# A helical minibinder against a bacterial isochorismatase

The target was an isochorismatase from Pseudomonadota, possibly a single domain of the full protein. Its binding site combined a nonpolar, alanine-rich helical surface with neighboring loops bearing polar and charged side chains.

Target sequence: MGKTALLIIDMQSEMQARLDAGRAAVNREAGAAIAALAGACRAKGVAVVHVRHHDAGPASPLHPDAPGAQPMPCDAALPGEAVFLKSTSSAFASTDLAAHLRGQGIDRLIITGAVLGFCVTSTVRAAADLGFAVILPRDACLGFDLPGMGLSAEEIARVSFGLLGADFATLTTTPEVIASL

Starting binder sequence: NSDLTPKEKIKAITKGMTLEERGALYKVLIFQFMNMEGETVGPYTKKDLLTMIAAAYEARHEAEFNK

Folding the sequences together gives this model.
Amino acid sequence: MGKTALLIIDMQSEMQARLDAGRAAVNREAGAAIAALAGACRAKGVAVVHVRHHDAGPASPLHPDAPGAQPMPCDAALPGEAVFLKSTSSAFASTDLAAHLRGQGIDRLIITGAVLGFCVTSTVRAAADLGFAVILPRDACLGFDLPGMGLSAEEIARVSFGLLGADFATLTTTPEVIASL
Amino acid sequence: NSDLTPKEKIKAITKGMTLEERGALYKVLIFQFMNMEGETVGPYTKKDLLTMIAAAYEARHEAEFNK
């Protein structure tokens, strides 16, 4: 039986800025859930791995030099915790994450972060396709609306979790994950 | 009410709350759990707090779903 890791995806200050601006969202409290998961994982010797998105566009709020690219408190890395910088939606496509996880004997992932319908979805699907067992705590996944497409945050979350839970991940909650550690 | 289970207490407390207030309750419960110094916080064990956190999350989620 292999090891488990917690992945924290794109919990960067741009996400907090959207929340502060009143952007319509689901799981607005995901940062608190992730902080609790990270603490519980650390207490049990479960690896905590940080993935952050860097955008090459100089005007992007996720450009490496932009304030929005900085990690939120829930994504603060402790010494020895791996940090990966991605330029793709999936955490795997532009990083050595898969090789790192396999080199550590990890075959089970608790995936958390932002944005539910984008990078989280892409990462969950890629992880499952690569053979990882995926645990997806719904309350630890932050999502926003897409008003230009006429989609509420709630509609996106319902479809996203429905599809991910059907064939890619085990849906759960933060307290259930913590209780199982 | 001292006769209510932890889950029932959260359901009772959240009944009159807005979505924002339910989210704030969830955060407070998470914070209480993370900062426990012993086996209990008042009458509540760690397991009770985890049950309450789950109930607070479901109360927010159910309210959003039923709009």

The 67-residue minibinder met this site with its second and third helices. Each mutant was made from the working design, meaning the best design so far, and compared with it. Every replacement was in the binder. All structures and binding effects described here were computed, not observed in experiments.

## Helix 3 and the polar loops

The first mutant, His61Lys, changed a helix 3 residue that had no steady contact with the target. Predicted affinity after the replacement was greatly reduced. The mutant could not be placed reliably on the target, and the contacts did not explain why.

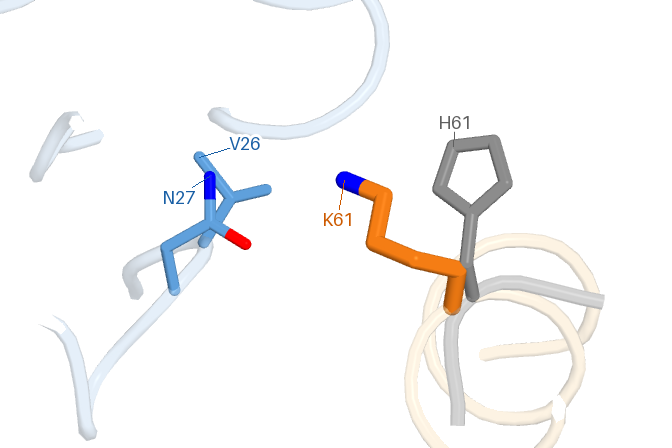
His61Lys overlaid on the earlier pose near target Val26 and Asn27, with the old side chain gray, the new one orange and target residues blue. Throughout, dashed lines are the polar contacts of just the one model drawn; the discussion ignores those that don't recur across predictions.

Glu64Arg reversed the charge of a residue that lay against the similarly charged target Glu154. Modelled engagement was far poorer than for the working design, and no dependable bound arrangement emerged. Although arginine might have complemented Glu154, it may have been repelled by nearby target Arg138.

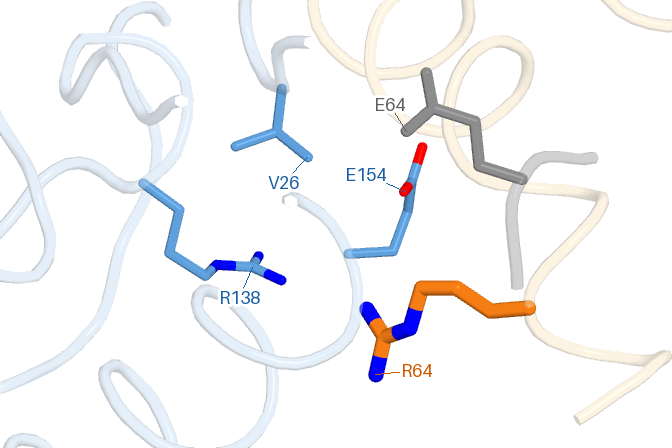
Glu64Arg overlaid on the earlier pose, with target Val26, Arg138 and Glu154.

Tyr57Ala removed a side chain that hydrogen-bonded to target Asn27 and rested against target Arg138, Asp139 and Thr173. The predicted interaction suffered badly, leaving the binder's placement uncertain. Alanine was probably too short to cover these loops.

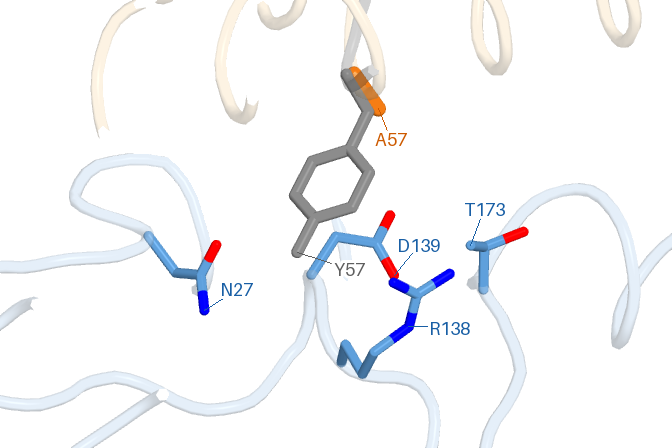
Tyr57Ala overlaid on the earlier pose, with target Asn27, Arg138, Asp139 and Thr173.

Tyr26Trp + Arg60Asp changed both contacting helices. Binder Tyr26, on helix 2, had touched target Glu29 and hydrogen-bonded to target Asp139, while binder Arg60 had formed a salt bridge with Glu29. Computed association was strongly disfavored, with no clear binding geometry. Tryptophan's bulk and missing hydroxyl, or a new negative charge near Glu29, could have been responsible.

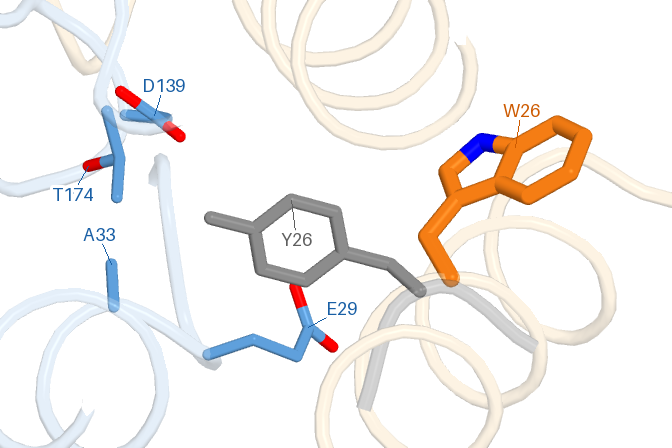
Tyr26Trp overlaid on the earlier pose, with target Glu29, Ala33, Asp139 and Thr174.

Tyr57Arg + Arg60Val replaced both the ring lying on the target loops and the salt-bridge partner of target Glu29. Binding was predicted to be much weaker than that of the working design. No new contacts could be trusted, and this mutant alone could not separate the two effects.

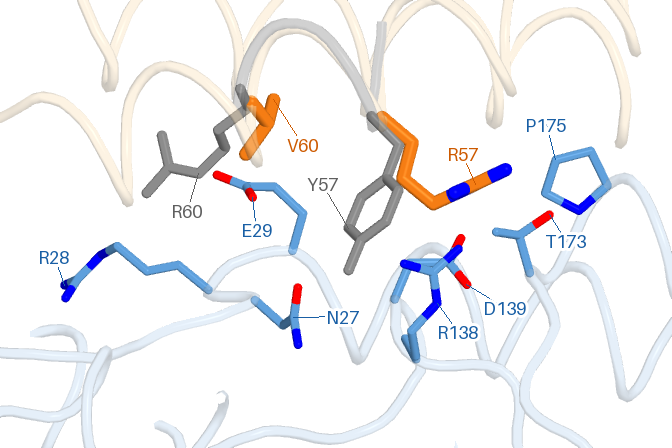
Tyr57Arg + Arg60Val overlaid on the earlier pose, with target residues including Asn27, Glu29, Arg138 and Asp139.

## The nonpolar patch and its border

Phe33Ala trimmed a helix 2 ring that leaned on target Ile178. On the prediction, I judged it a heavy loss for binding. The model found no convincing placement, plausibly because a methyl group could not reach the nonpolar surface that phenylalanine had covered.

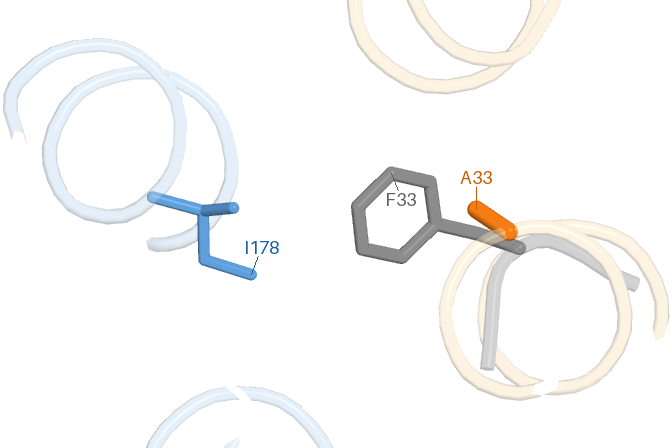
Phe33Ala overlaid on the earlier pose, with target Ile178.

Met34Lys altered the helix 2 residue lying across target Ala35 and Ala36. Expected affinity was reduced, and the bound arrangement was uncertain. Lysine is long and flexible like methionine, but the alanines probably offered nothing to compensate for taking its charge out of water.

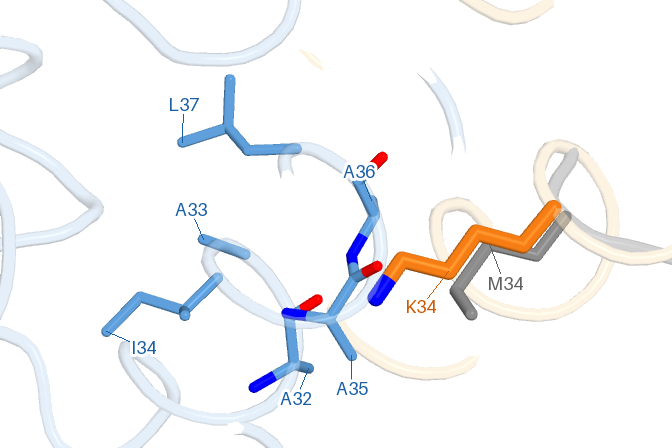
Met34Lys overlaid on the earlier pose, with target Ala32 through Leu37.

Tyr57Asn put a small amide in place of the ring that contacted target Asn27, Arg138, Asp139 and Thr173. Modelled engagement fell sharply, and the new contacts could not be assigned. Asparagine can also form hydrogen bonds, so polarity without tyrosine's reach and breadth seemed insufficient.

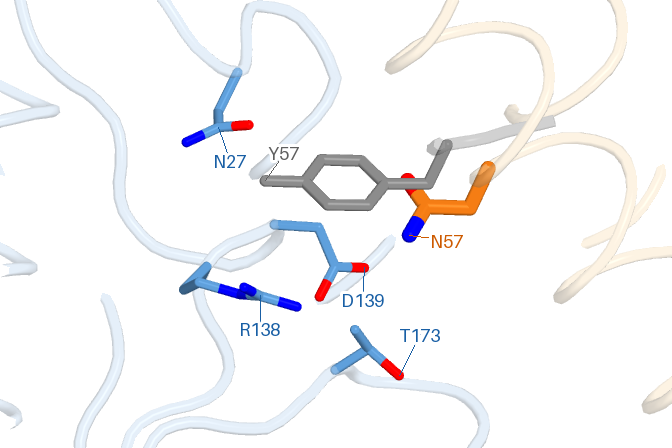
Tyr57Asn, with target Asn27, Arg138, Asp139 and Thr173.

Leu50Val shortened a helix 3 side chain nestled against target Pro175, Ile178 and Ala179. The computed interaction suffered greatly, and no reliable complex resulted. Valine kept the nonpolar character, so its shorter reach or poorer suitability for a helix was the likely problem.

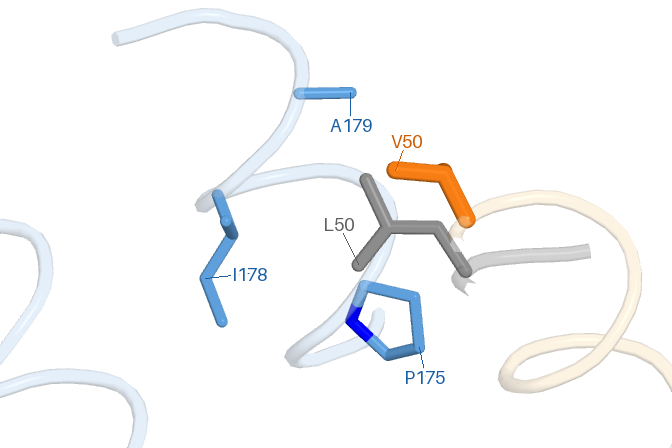
Leu50Val, with target Pro175, Ile178 and Ala179.

Met34Tyr + Ala54Ile enlarged two residues, the first touching target Ala35 and Ala36 and the second target Pro175. Association was predicted to be strongly disfavored, and the binder's position was unresolved. Either larger side chain might have crowded a close-fitting surface.

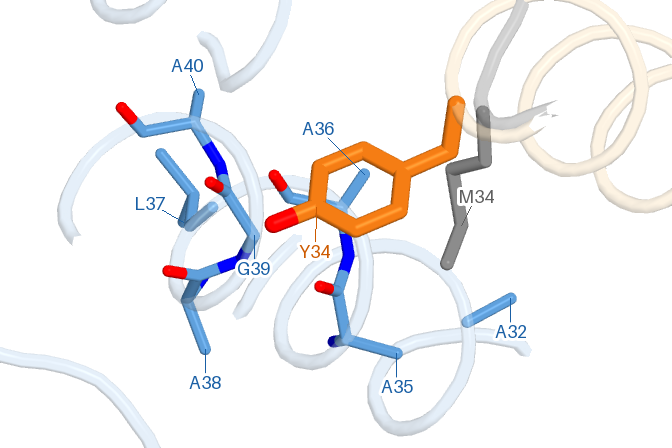
Met34Tyr overlaid on the earlier pose, with target residues including Ala32, Ala35 and Ala36.

Phe31Asp + Leu50Glu introduced two acids. Binder Phe31, on helix 2, had no lasting target contact, whereas binder Leu50 sat against target Pro175, Ile178 and Ala179. Predicted binding was far weaker, with no trustworthy placement. Burying glutamate on a nonpolar patch was a plausible cost, though aspartate could also have destabilized helix 2.

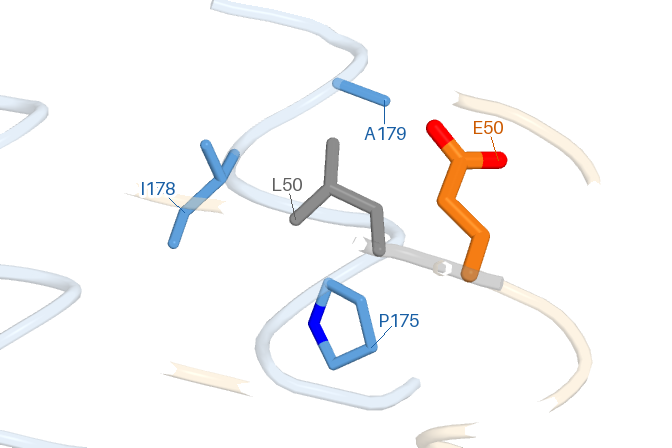
Leu50Glu, with target Pro175, Ile178 and Ala179.

Leu50Lys + Tyr57Phe brought a positive charge to that same patch and removed the hydroxyl from the tyrosine that hydrogen-bonded to target Asn27. I read the prediction as a large loss for binding. The complex was poorly defined. Lysine alone might have explained that, so whether phenylalanine could serve at binder position 57 remained open.

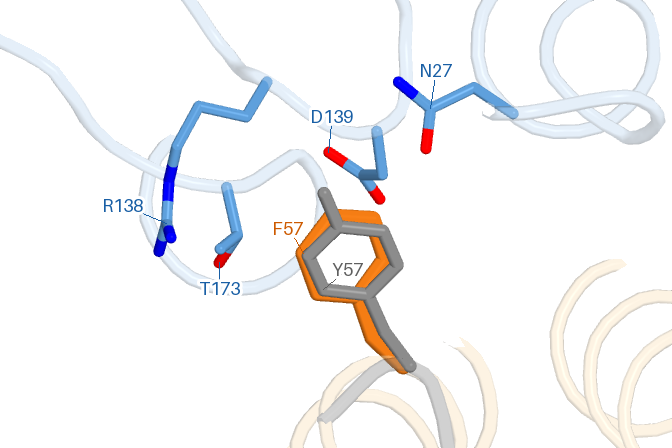
Tyr57Phe overlaid on the earlier pose, with target Asn27, Arg138, Asp139 and Thr173.

## The binder's periphery and the target loops

Lys67Gln neutralized the side chain of the binder's C-terminal residue, which had no regular contact with the target. Predicted affinity improved, and this mutant replaced the starting sequence as the working design. Glutamine made no steady contact either, so the interface offered no direct explanation.

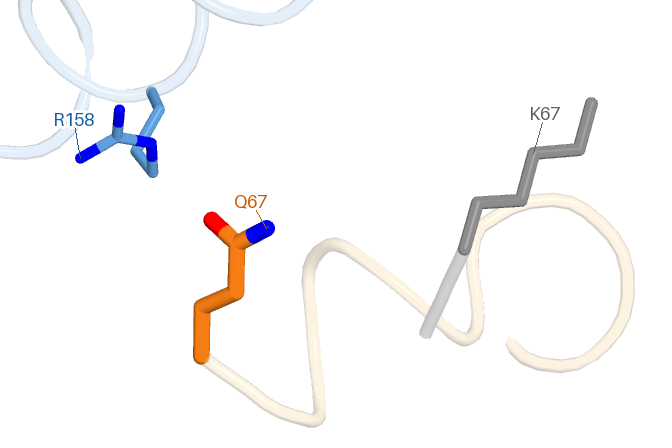
Lys67Gln, with the old binder overlaid on the new pose and target Arg158 drawn.

Tyr57Arg was then made on its own. In the new working design, the tyrosine rested on target Asp139 and Thr173. Computed engagement dropped steeply, and the binder had no well-supported position. Together with the alanine and asparagine mutants, this suggested a need for a broad aromatic ring that length alone could not meet.

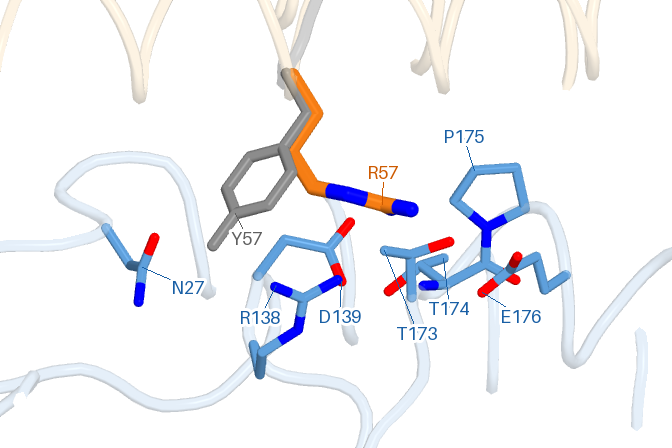
Tyr57Arg overlaid on the earlier pose, with target residues including Asn27, Arg138, Asp139 and Thr173.

Gln32Ala + Phe65Lys changed residues on helices 2 and 3, neither in steady contact with the target. The predicted interaction benefited, and both replacements joined Lys67Gln in the working design. Binder Ala32 made no lasting contact, while binder Lys65 only grazed target Glu154. Alanine may have stabilized its helix, or lysine may have added weak charge attraction, but neither was tested alone.

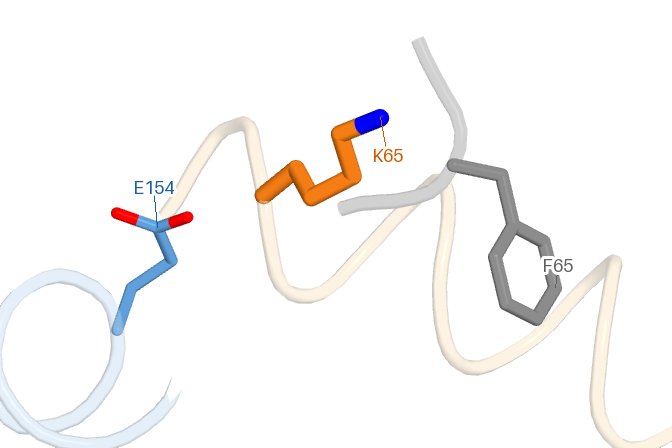
Phe65Lys, with the old binder overlaid on the new pose and target Glu154 drawn.

Pro43Gly altered a binder loop residue with no persistent target contact. Modelled association was disfavored relative to the working design, so proline stayed. Glycine likewise made no steady contact. Any cause was presumably indirect, perhaps a looser loop between the two contacting helices.

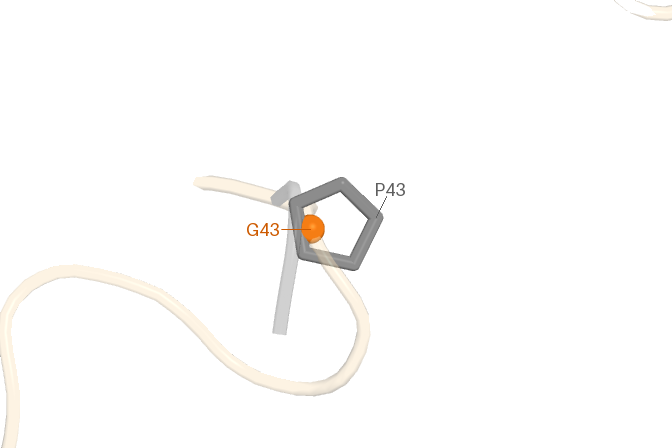
Pro43Gly, with no target residue close enough to be drawn.

## The target surface from Glu29 to Ala36

Ile30Val removed one carbon from a helix 2 side chain seated on target Ala32 and Ala36. Binding was computed to be much weaker than that of the working design, and no credible complex emerged. The small target alanines probably could not fill the space left behind.

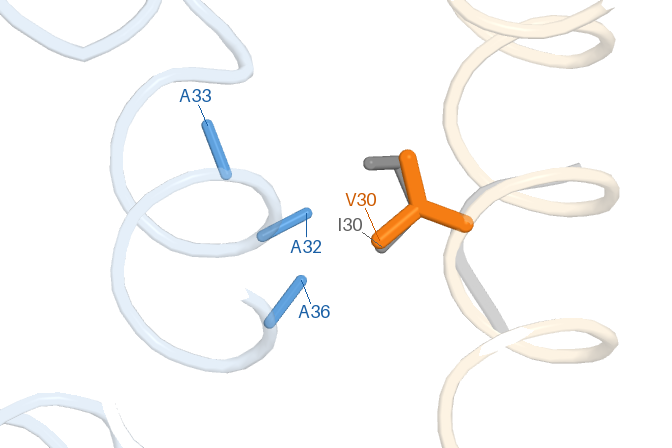
Ile30Val overlaid on the earlier pose, with target Ala32, Ala33 and Ala36.

Arg60Val replaced the helix 3 arginine that lay against target Glu29 and formed a salt bridge with it. I counted it a large predicted win for binding, and it was carried forward. Valine had no steady target contact, so the gain lacked a direct explanation. In the resulting complex binder Lys27 formed a salt bridge with Glu29, which may have made the arginine dispensable. In hindsight, the loss with Tyr57Arg + Arg60Val probably came from replacing the tyrosine.

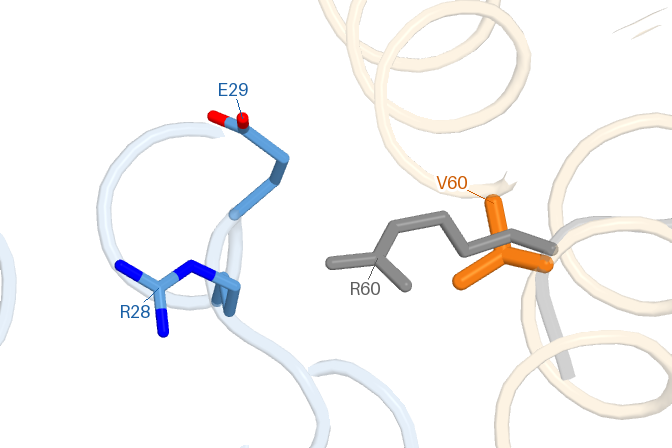
Arg60Val, with target Arg28 and Glu29.

## The interface as a whole

The best design overall carried Gln32Ala + Arg60Val + Phe65Lys + Lys67Gln. It was predicted to bind far better than the starting design, and its interface was modelled with confidence.

Final binder sequence: NSDLTPKEKIKAITKGMTLEERGALYKVLIFAFMNMEGETVGPYTKKDLLTMIAAAYEAVHEAEKNQ

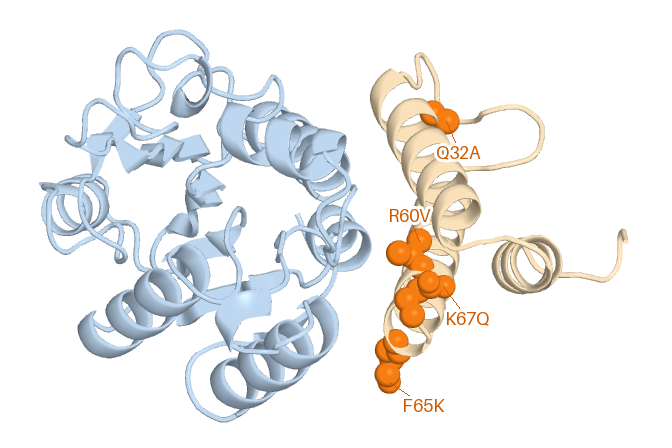
The final complex, with the target pale blue, the binder pale orange and side chains that differ from the start shown as orange spheres.

The predictions favored a closely fitted nonpolar center: binder Ile30 and Met34 on the target's helical alanines, binder Phe33 on target Ile178, and binder Leu50, Ile53 and Ala54 around target Pro175. They disfavored shorter side chains at binder positions 30, 33 and 50, and lysine at 34. Charge at 50 and extra bulk at 34 or 54 also looked risky, although that evidence came only from paired replacements.

At the polar border, the predictions favored binder Tyr57 against target Arg138, Asp139 and Thr173. They preferred glutamate to arginine at binder position 64, where in the final complex it touched target Val26 and hydrogen-bonded to the backbone of target Asn27. That complex also paired binder Tyr26 with target Asp139, binder Lys27 with target Glu29, and binder Glu58 with target Arg138, though none of these was varied alone.

Overall, the predictions favored preserving the size and shape of the nonpolar and aromatic contacts while varying the rim, including valine over a salt-bridging arginine at binder position 60. Even outside the main contacts, they argued against lysine at binder position 61 and glycine at 43.